# Fitting a nanobody to a basic face of ribonuclease P protein

How does a binder grip a surface where tryptophan and methionine sit among arginines, lysines and histidines? Nonpolar groups gain from being covered, while charged groups pay for losing their water unless they find a partner. That is the problem posed by this site on the ribonuclease P protein component of a Candidatus Uhrbacteria bacterium.

Target: MVPKENRLRKREDFDRIWKQGRSRHGKLLGLRFAPNQDKVGRCGIMVGLKVSKRATRRNHLRRRIREALRREFLPILGAFDVIIMAHPQSAGASYVDIKKELAFLFGKAGLFKKSS

Starting nanobody (VHH): DVQLVESGGGLVQPGGSLRLSCAASGRISSDDIFGWFRQAPGKAREFVVAITRRGTYTDAVSLEGRFTISRDNAKNTVYLQINSLRPEDTAVYYCASNKPDYDNYWFVPSSIDYWGQGTLVTVSS

Co-folded model of the target and the binder:
């Protein structure tokens, strides 16, 4: 599970990110992100019907994305709100593929904490 | 079962303006998402702007303020107003639409349900 303080929950935050944010695209996933005024990094995950019409398959993908975020990326995420969106091509993606793509996208978007 | 037909492209001078139209026909709902892409020669299609039931948005900050989307539900027509045209805006402009998906409003080429044929905008250098 993603820690509670690292979850995007409010409708208004999603709306702000969609209206004012920036995007970066990969083959399997995309990011939409915006700064969050020195709060901790927060993430939301969107897996739509175009990835799979089967809810169990969408939940499996969400779980893999969530686990990669929890283990690898949330500890080093800067003060950004980030929406992770699955492209249709991610339907069969492995955990390793997801982790690799997230690392590429977070780096490309400049979302990692600055070194102190 | 959706057809999109763009019009309004042409040759313009730098600093000029154009209004592109996208006539939609077939199974159209007010909840459908519409947007515009463009493709310059030798480049990938680039997202320009989308209009949804929740509002409008774009990825490209440099295009913001110059590119405005609007929709006329009575005519099933979507418009792209392009102001202060620059030579780098030269591209084929494509209308695109998606059926709504609560979990995913994102416009990327691989997720688009319906494409128009494109209309060419040329800005003289």
């Amino acid at each position: 599970m993603v820690p509670k303080e690292n979850r995007l929950r409010k409708r208004e935050d999603f709306d702000r990110i969609w209206k004012q944010g920036r995007s970066r695209h990969g083959k399997l996933l995309g990011l939409r992100f915006a700064p969050n005024q020195d709060k901790v990094g927060r993430c939301g995950i969107m897996v739509g019907l175009k990835v799979s019409k089967r809810a169990t398959r969408r939940n499996h993908l969400r779980r893999r994305i969530r686990e990669a975020l929890r283990r690898e990326f949330l500890p080093i995420l800067g003060a950004f709100d980030v929406i992770i969106m699955a492209h249709p091509q991610s339907a069969g993606a492995s955990y390793v593929d997801i982790k690799k793509e997230l690392a590429f996208l977070f780096g490309k978007a400049g979302l990692f904490k600055k070194s102190s | 079962d959706v057809q999109l037909v763009e019009s309004g492209g042409g040759l313009v001078q730098p600093g000029g303006s154009l209004r592109l139209s996208c006539a939609a026909s077939g199974r159209i709902s007010s909840d459908d998402i519409f947007g515009w892409f463009r493709q310059a020669p030798g480049k990938a299609r680039e997202f320009v702007v989308a209009i949804t039931r929740r509002g409008t948005y774009t990825d490209a900050v440099s295009l913001e303020g110059r590119f405005t989307i609007s929709r006329d539900n009575a005519k099933n027509t979507v418009y792209l107003q392009i102001n202060s045209l620059r030579p780098e805006d030269t591209a084929v402009y494509y209308c695109a639409s998606n059926k709504p998906d609560y979990d995913n409003y994102w416009f990327v080429p691989s997720s688009i349900d319906y494409w128009g044929q494109g209309t060419l905008v040329t800005v003289s250098s």

All structures and effects here come from computer prediction, and none has been measured in a laboratory. Residues are numbered sequentially along each chain, not by an antibody scheme. Mutations are always in the binder, and each variant is compared with the parent sequence, the best design up to that point.

## 1. What does T58F/S111Q do?

T58 in CDR2 and S111 in CDR3 form backbone hydrogen bonds to target R32 and K50, respectively. The variant scores below the parent sequence. It has no reliable placement on the target, so its contacts cannot be read. Backbone bonds can survive a side-chain swap, but these larger residues may disturb the loops that present them.

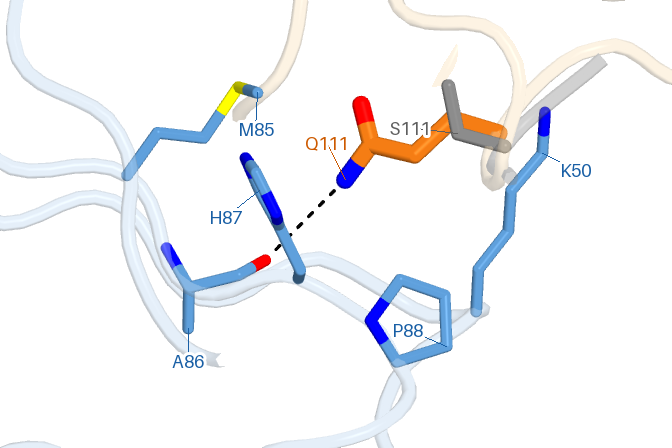
S111Q is shown near target K50, H87 and P88, with the old side chain gray, the new one orange and target residues blue. The close-ups each come from a single predicted structure, whose polar contacts are dashed; the discussion ignores those that don't recur across predictions.

## 2. How does S110G/D113T fare?

In CDR3, S110 only grazes target H87, P88 and Q89, while D113 forms a salt bridge with target K50. The pair is expected to hurt, and the modelled complex becomes uncertain. Threonine lacks the charge for that bridge and glycine may loosen the loop, so either could be responsible.

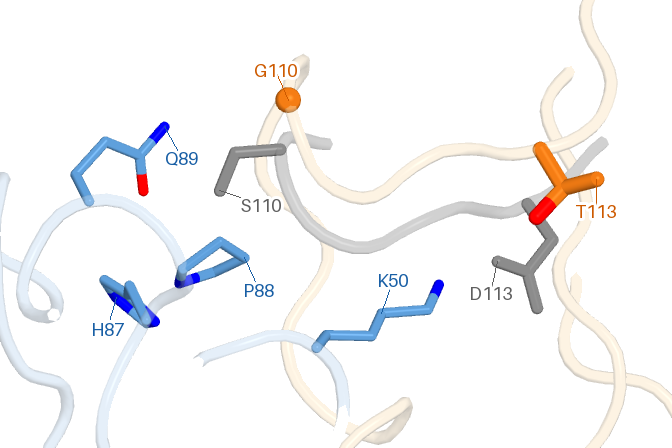
S110G/D113T is shown with target K50, H87, P88 and Q89.

## 3. What follows from R54S/T58A?

R54 in CDR2 pairs with target D15 but also lies near the like charge of target R11. T58 makes the backbone bond to target R32. This variant is a poorer predicted binder, with no dependable binding mode. Losing the salt bridge may cost more than relieving the repulsion saves, though T58A could also contribute.

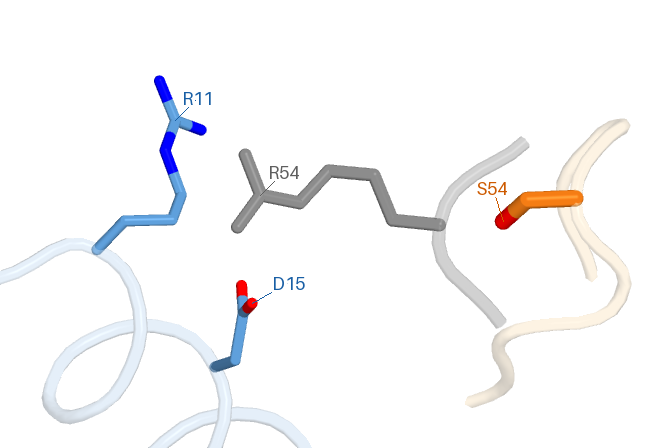
R54S is shown near target R11 and D15, with the variant overlaid on the parent's pose.

## 4. What is the effect of D103V/Y105W/D113Y?

In CDR3, D103 and D113 form salt bridges with target R62 and K50, and Y105 brushes target W18 and M85. Together the mutations are expected to reduce affinity. The prediction settles on no clear arrangement, but trading two acids for bulkier, uncharged residues plausibly suits this basic surface poorly.

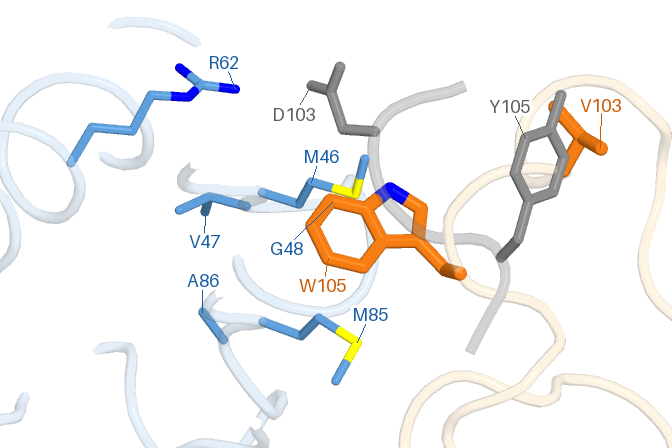
D103V/Y105W is shown with target M46, V47, G48, R62, M85 and A86.

## 5. How does Y57R/D103S compare?

Y57 in CDR2 rests against target W18, and D103 pairs with target R62. The variant scores below the parent sequence and cannot be placed with confidence. It gives up an aromatic contact and a salt bridge while bringing positive charge to a positive target, any of which might matter.

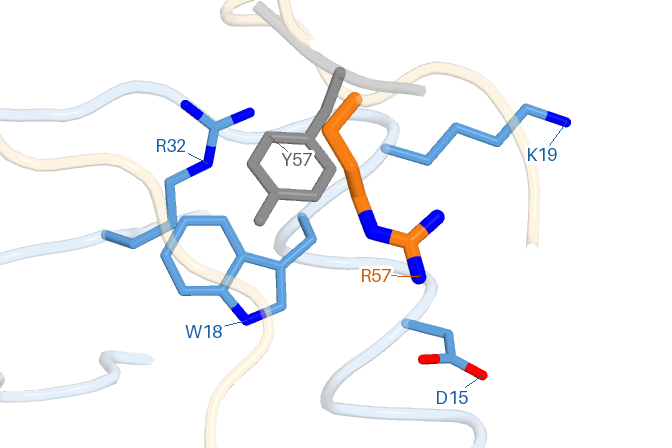
Y57R is shown with target D15, W18, K19 and R32.

## 6. What happens with W106R/S110T?

W106 in CDR3 spreads across target W18, S23, H25, G30, L31 and M85, whereas S110 lightly meets the target's H87 to Q89 stretch. These mutations are expected to hurt, and no trustworthy complex emerges. Arginine is the likelier culprit, since it puts a charge where a broad ring covered a partly nonpolar patch.

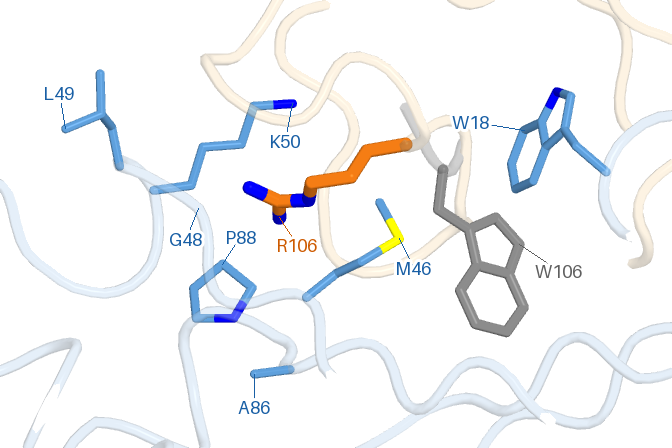
W106R is shown with target W18, M46, L49, K50 and P88.

## 7. What does D101E/D113G do?

D101 in CDR3 lies against target G48 and L49 and hydrogen-bonds to the L49 backbone. D113 pairs with target K50. The result is a poorer predicted binder whose position is unresolved. Glutamate keeps the charge but may overreach the backbone bond, and glycine cannot form the salt bridge.

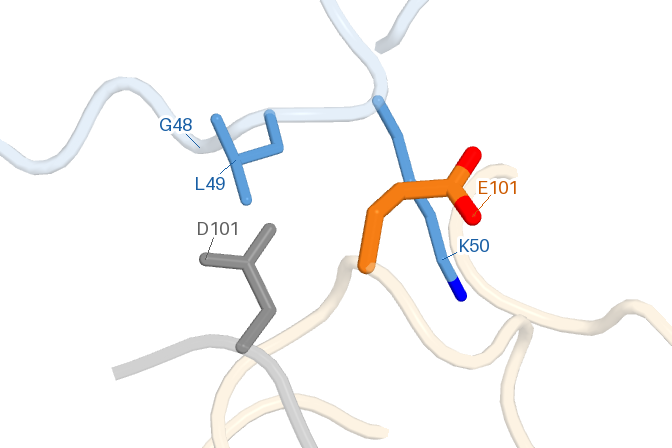
D101E is shown near target G48, L49 and K50, with the variant superimposed on the parent's pose.

## 8. How does Y57F/S110Q/D113A fare?

Y57 contacts target W18, S110 skims target H87 to Q89, and D113 bridges to target K50. The combination is expected to reduce affinity, again without a reliable structure. Every variant so far that removes D113 falls behind, which suggests its charge matters, although it never changes alone.

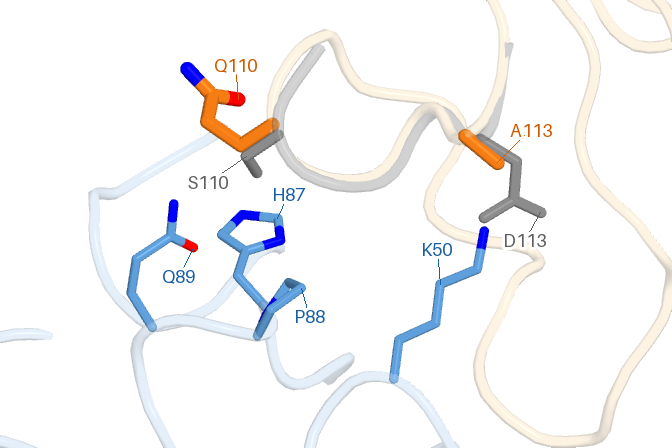
S110Q/D113A is shown near target K50, H87, P88 and Q89, with the variant overlaid on the parent's pose.

## 9. What follows from G55Y/D103N?

G55 in CDR2 has no consistent contact with the target, and D103 forms the salt bridge to target R62. This variant scores above the parent sequence and replaces it.

Y55 lies against target D15, W18 and K19 on a helix and hydrogen-bonds to D15. N103 gives up the bridge and touches target G48. Binder Y102 and Y105 gain contact with target M46 and W18, respectively, while binder D101 loses its hold on target G48 and the L49 backbone, and binder N104 leaves target M85. A ring filling unused space is an appealing explanation, but the two mutations are not separated.

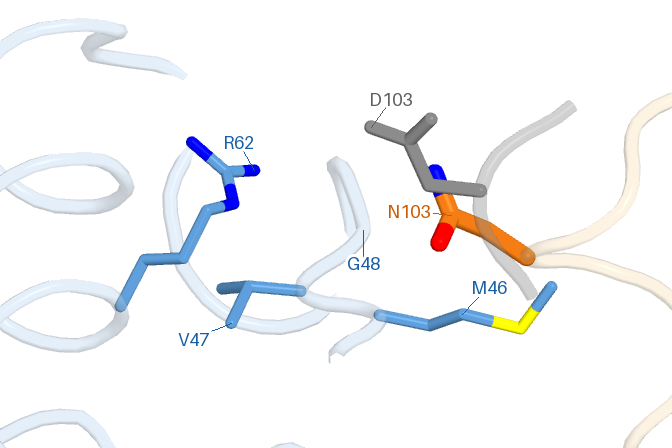
D103N is shown with target M46, V47, G48 and R62.

## 10. What is the effect of Y57N/I112F?

Y57 sits against target W18, and I112 in CDR3 makes only glancing contact with target K50. The variant is a much poorer predicted binder, with no credible placement. Asparagine probably covers the tryptophan less well than a ring does, and the larger phenylalanine may also upset CDR3.

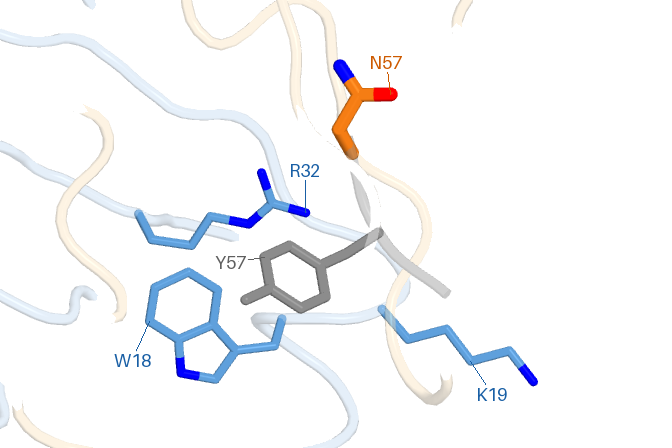
Y57N is shown with target W18, K19 and R32.

## 11. How does Y55N/N103Q compare?

Y55 covers target D15, W18 and K19, and N103 touches target G48. The pair is expected to hurt badly and leaves the complex ill defined. Asparagine can hydrogen-bond but lacks tyrosine's broad face, which fits a need for that ring. The longer glutamine may share the blame.

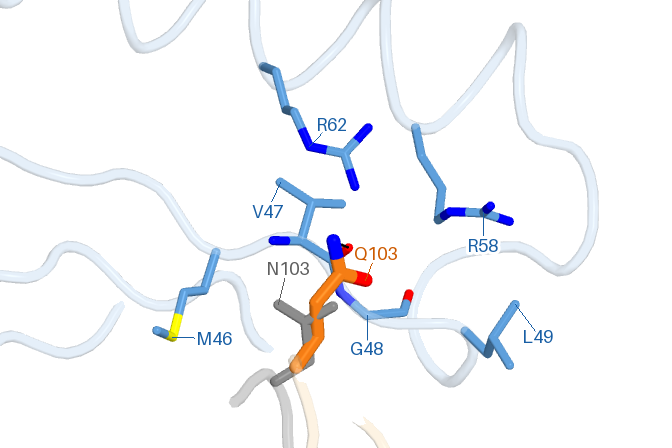
N103Q is shown with target M46, V47, G48, L49, R58 and R62.

## 12. What happens with N98E/Y105F/W106I?

All three lie in CDR3. N98, which hydrogen-bonded to target K50 at the start, now has no stable contact. Y105 meets target W18, and W106 spans target W18, H25, G30, L31, R32 and M85. The mutations are expected to enhance affinity greatly, and the variant becomes the parent sequence.

The binder shifts on the target. E98 lies against target K50, F105 keeps the contact with target W18, and I106 nestles against target M85 and H87. Binder D59 gains packing and a backbone hydrogen bond at target S23, and binder D101 recovers its bond to the target L49 backbone. Binder Y102 and N103 leave target M46 and G48, and binder S111 loses its backbone bond to target K50. A smaller nonpolar residue at 106 may let the loops seat better, but the credit belongs to the trio.

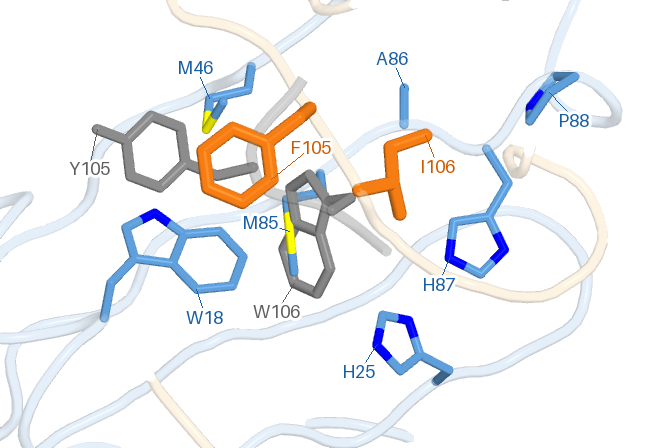
Y105F/W106I is shown with target W18, H25, M46, M85, H87 and P88.

## 13. What does D101M/I106L do?

D101 touches target L49 and bonds to its backbone, while I106 contacts target M85 and H87. The variant scores far below the parent sequence, and its binding mode is uncertain. Methionine is a poor substitute for aspartate as a hydrogen-bond acceptor. Leucine matches isoleucine in size but branches differently, so shape may count too.

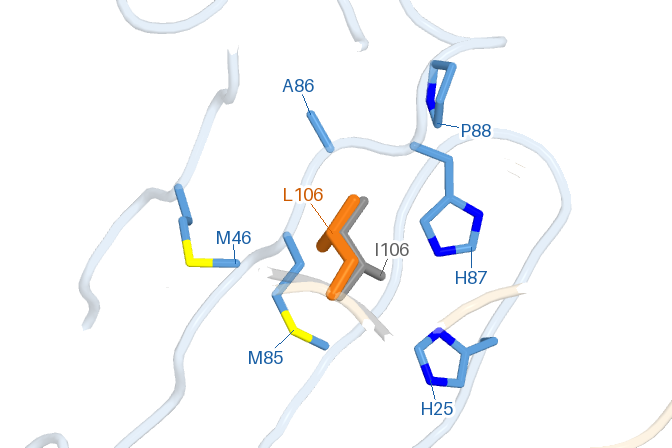
I106L is shown with target H25, M46, M85, A86, H87 and P88.

## 14. How does Y55H/N104I/S111Y fare?

Y55 lies across target D15, W18 and K19. In CDR3, N104 touches target M46 and S111 touches target K50. This is a far poorer predicted binder.

H55 reaches only target K19. I104 contacts target M46 and V47, Y111 turns to target H87 and P88, and binder Y102 gains target L49. Binder D59 and E98 lose their packing against target S23 and K50. The new contacts apparently fail to make up for the losses, among which the reduced cover of the helix may be important.

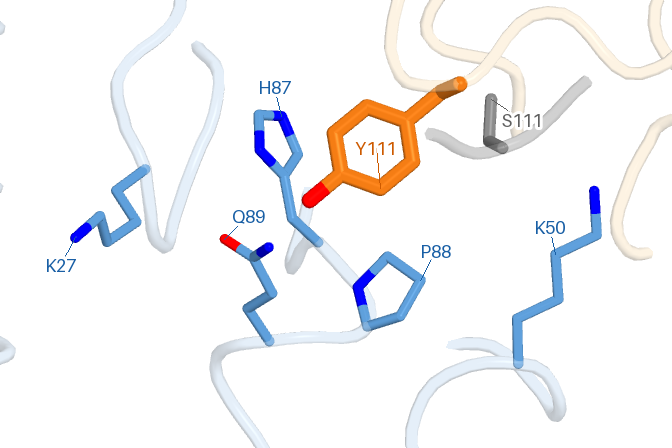
S111Y is shown with target K27, K50, H87, P88 and Q89.

## 15. What follows from Y57F/K99R?

Y57 rests on target W18, and K99 in CDR3 scarcely reaches target K50. The pair is expected to help and is carried forward.

F57 keeps the contact with target W18, suggesting that the hydroxyl is dispensable. R99 forms a backbone hydrogen bond with target K50, while binder E98 loses contact with that lysine. These contacts do not settle which mutation helps. Y57F also appears in the unsuccessful variant 8, where its companions or the different parent may explain the result.

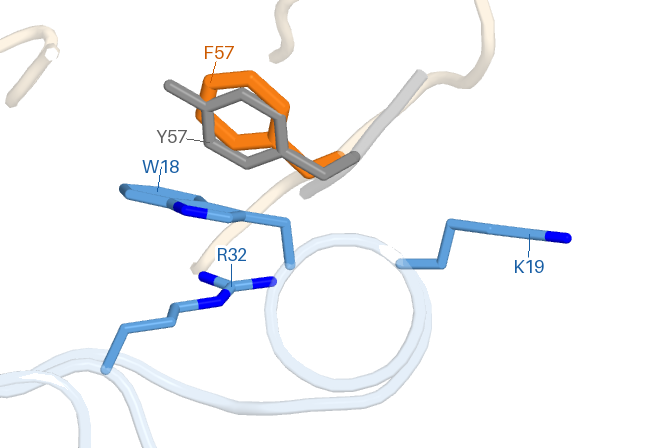
Y57F is shown with target W18, K19 and R32.

## Which design comes out best?

Variant 15 is the best overall, carrying G55Y/Y57F/N98E/K99R/D103N/Y105F/W106I. It scores far above the starting nanobody, and its interface is predicted with confidence.

Final sequence: DVQLVESGGGLVQPGGSLRLSCAASGRISSDDIFGWFRQAPGKAREFVVAITRRYTFTDAVSLEGRFTISRDNAKNTVYLQINSLRPEDTAVYYCASERPDYNNFIFVPSSIDYWGQGTLVTVSS

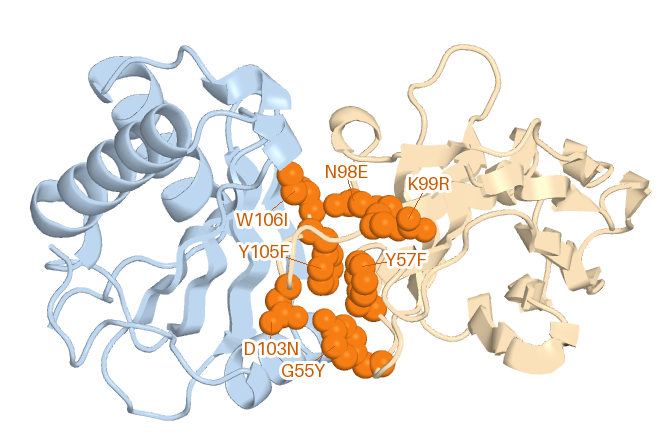
The whole final complex is shown with the target pale blue, the binder pale orange and side chains that differ from the start as orange spheres.

## What does this target want from a binder?

The predictions favor aromatic rings around target W18, supplied by binder Y55, F57 and F105, with Y55 also covering target D15 and K19. They favor a compact nonpolar residue against target M85 and H87, here binder I106. Nearby, binder V108 meets target H25 and binder N104 meets target M46.

Around this core, they favor charges with specific partners: binder R54 with target D15, binder D59 with target R32, and binder D113 with target K50. The starting bridge to target R62 appears dispensable. Hydrogen bonds involving backbone atoms link binder T58, D59, R99 and D101 to target R32, S23, K50 and L49, respectively.

The predictions argue against smaller polar residues at binder position 55, nonaromatic ones at 57, arginine at 106, and replacing R54, D101 or D113. Even a similar residue, such as leucine at 106, may not fit. Every variant changes several positions, so each of these preferences is an inference from combinations.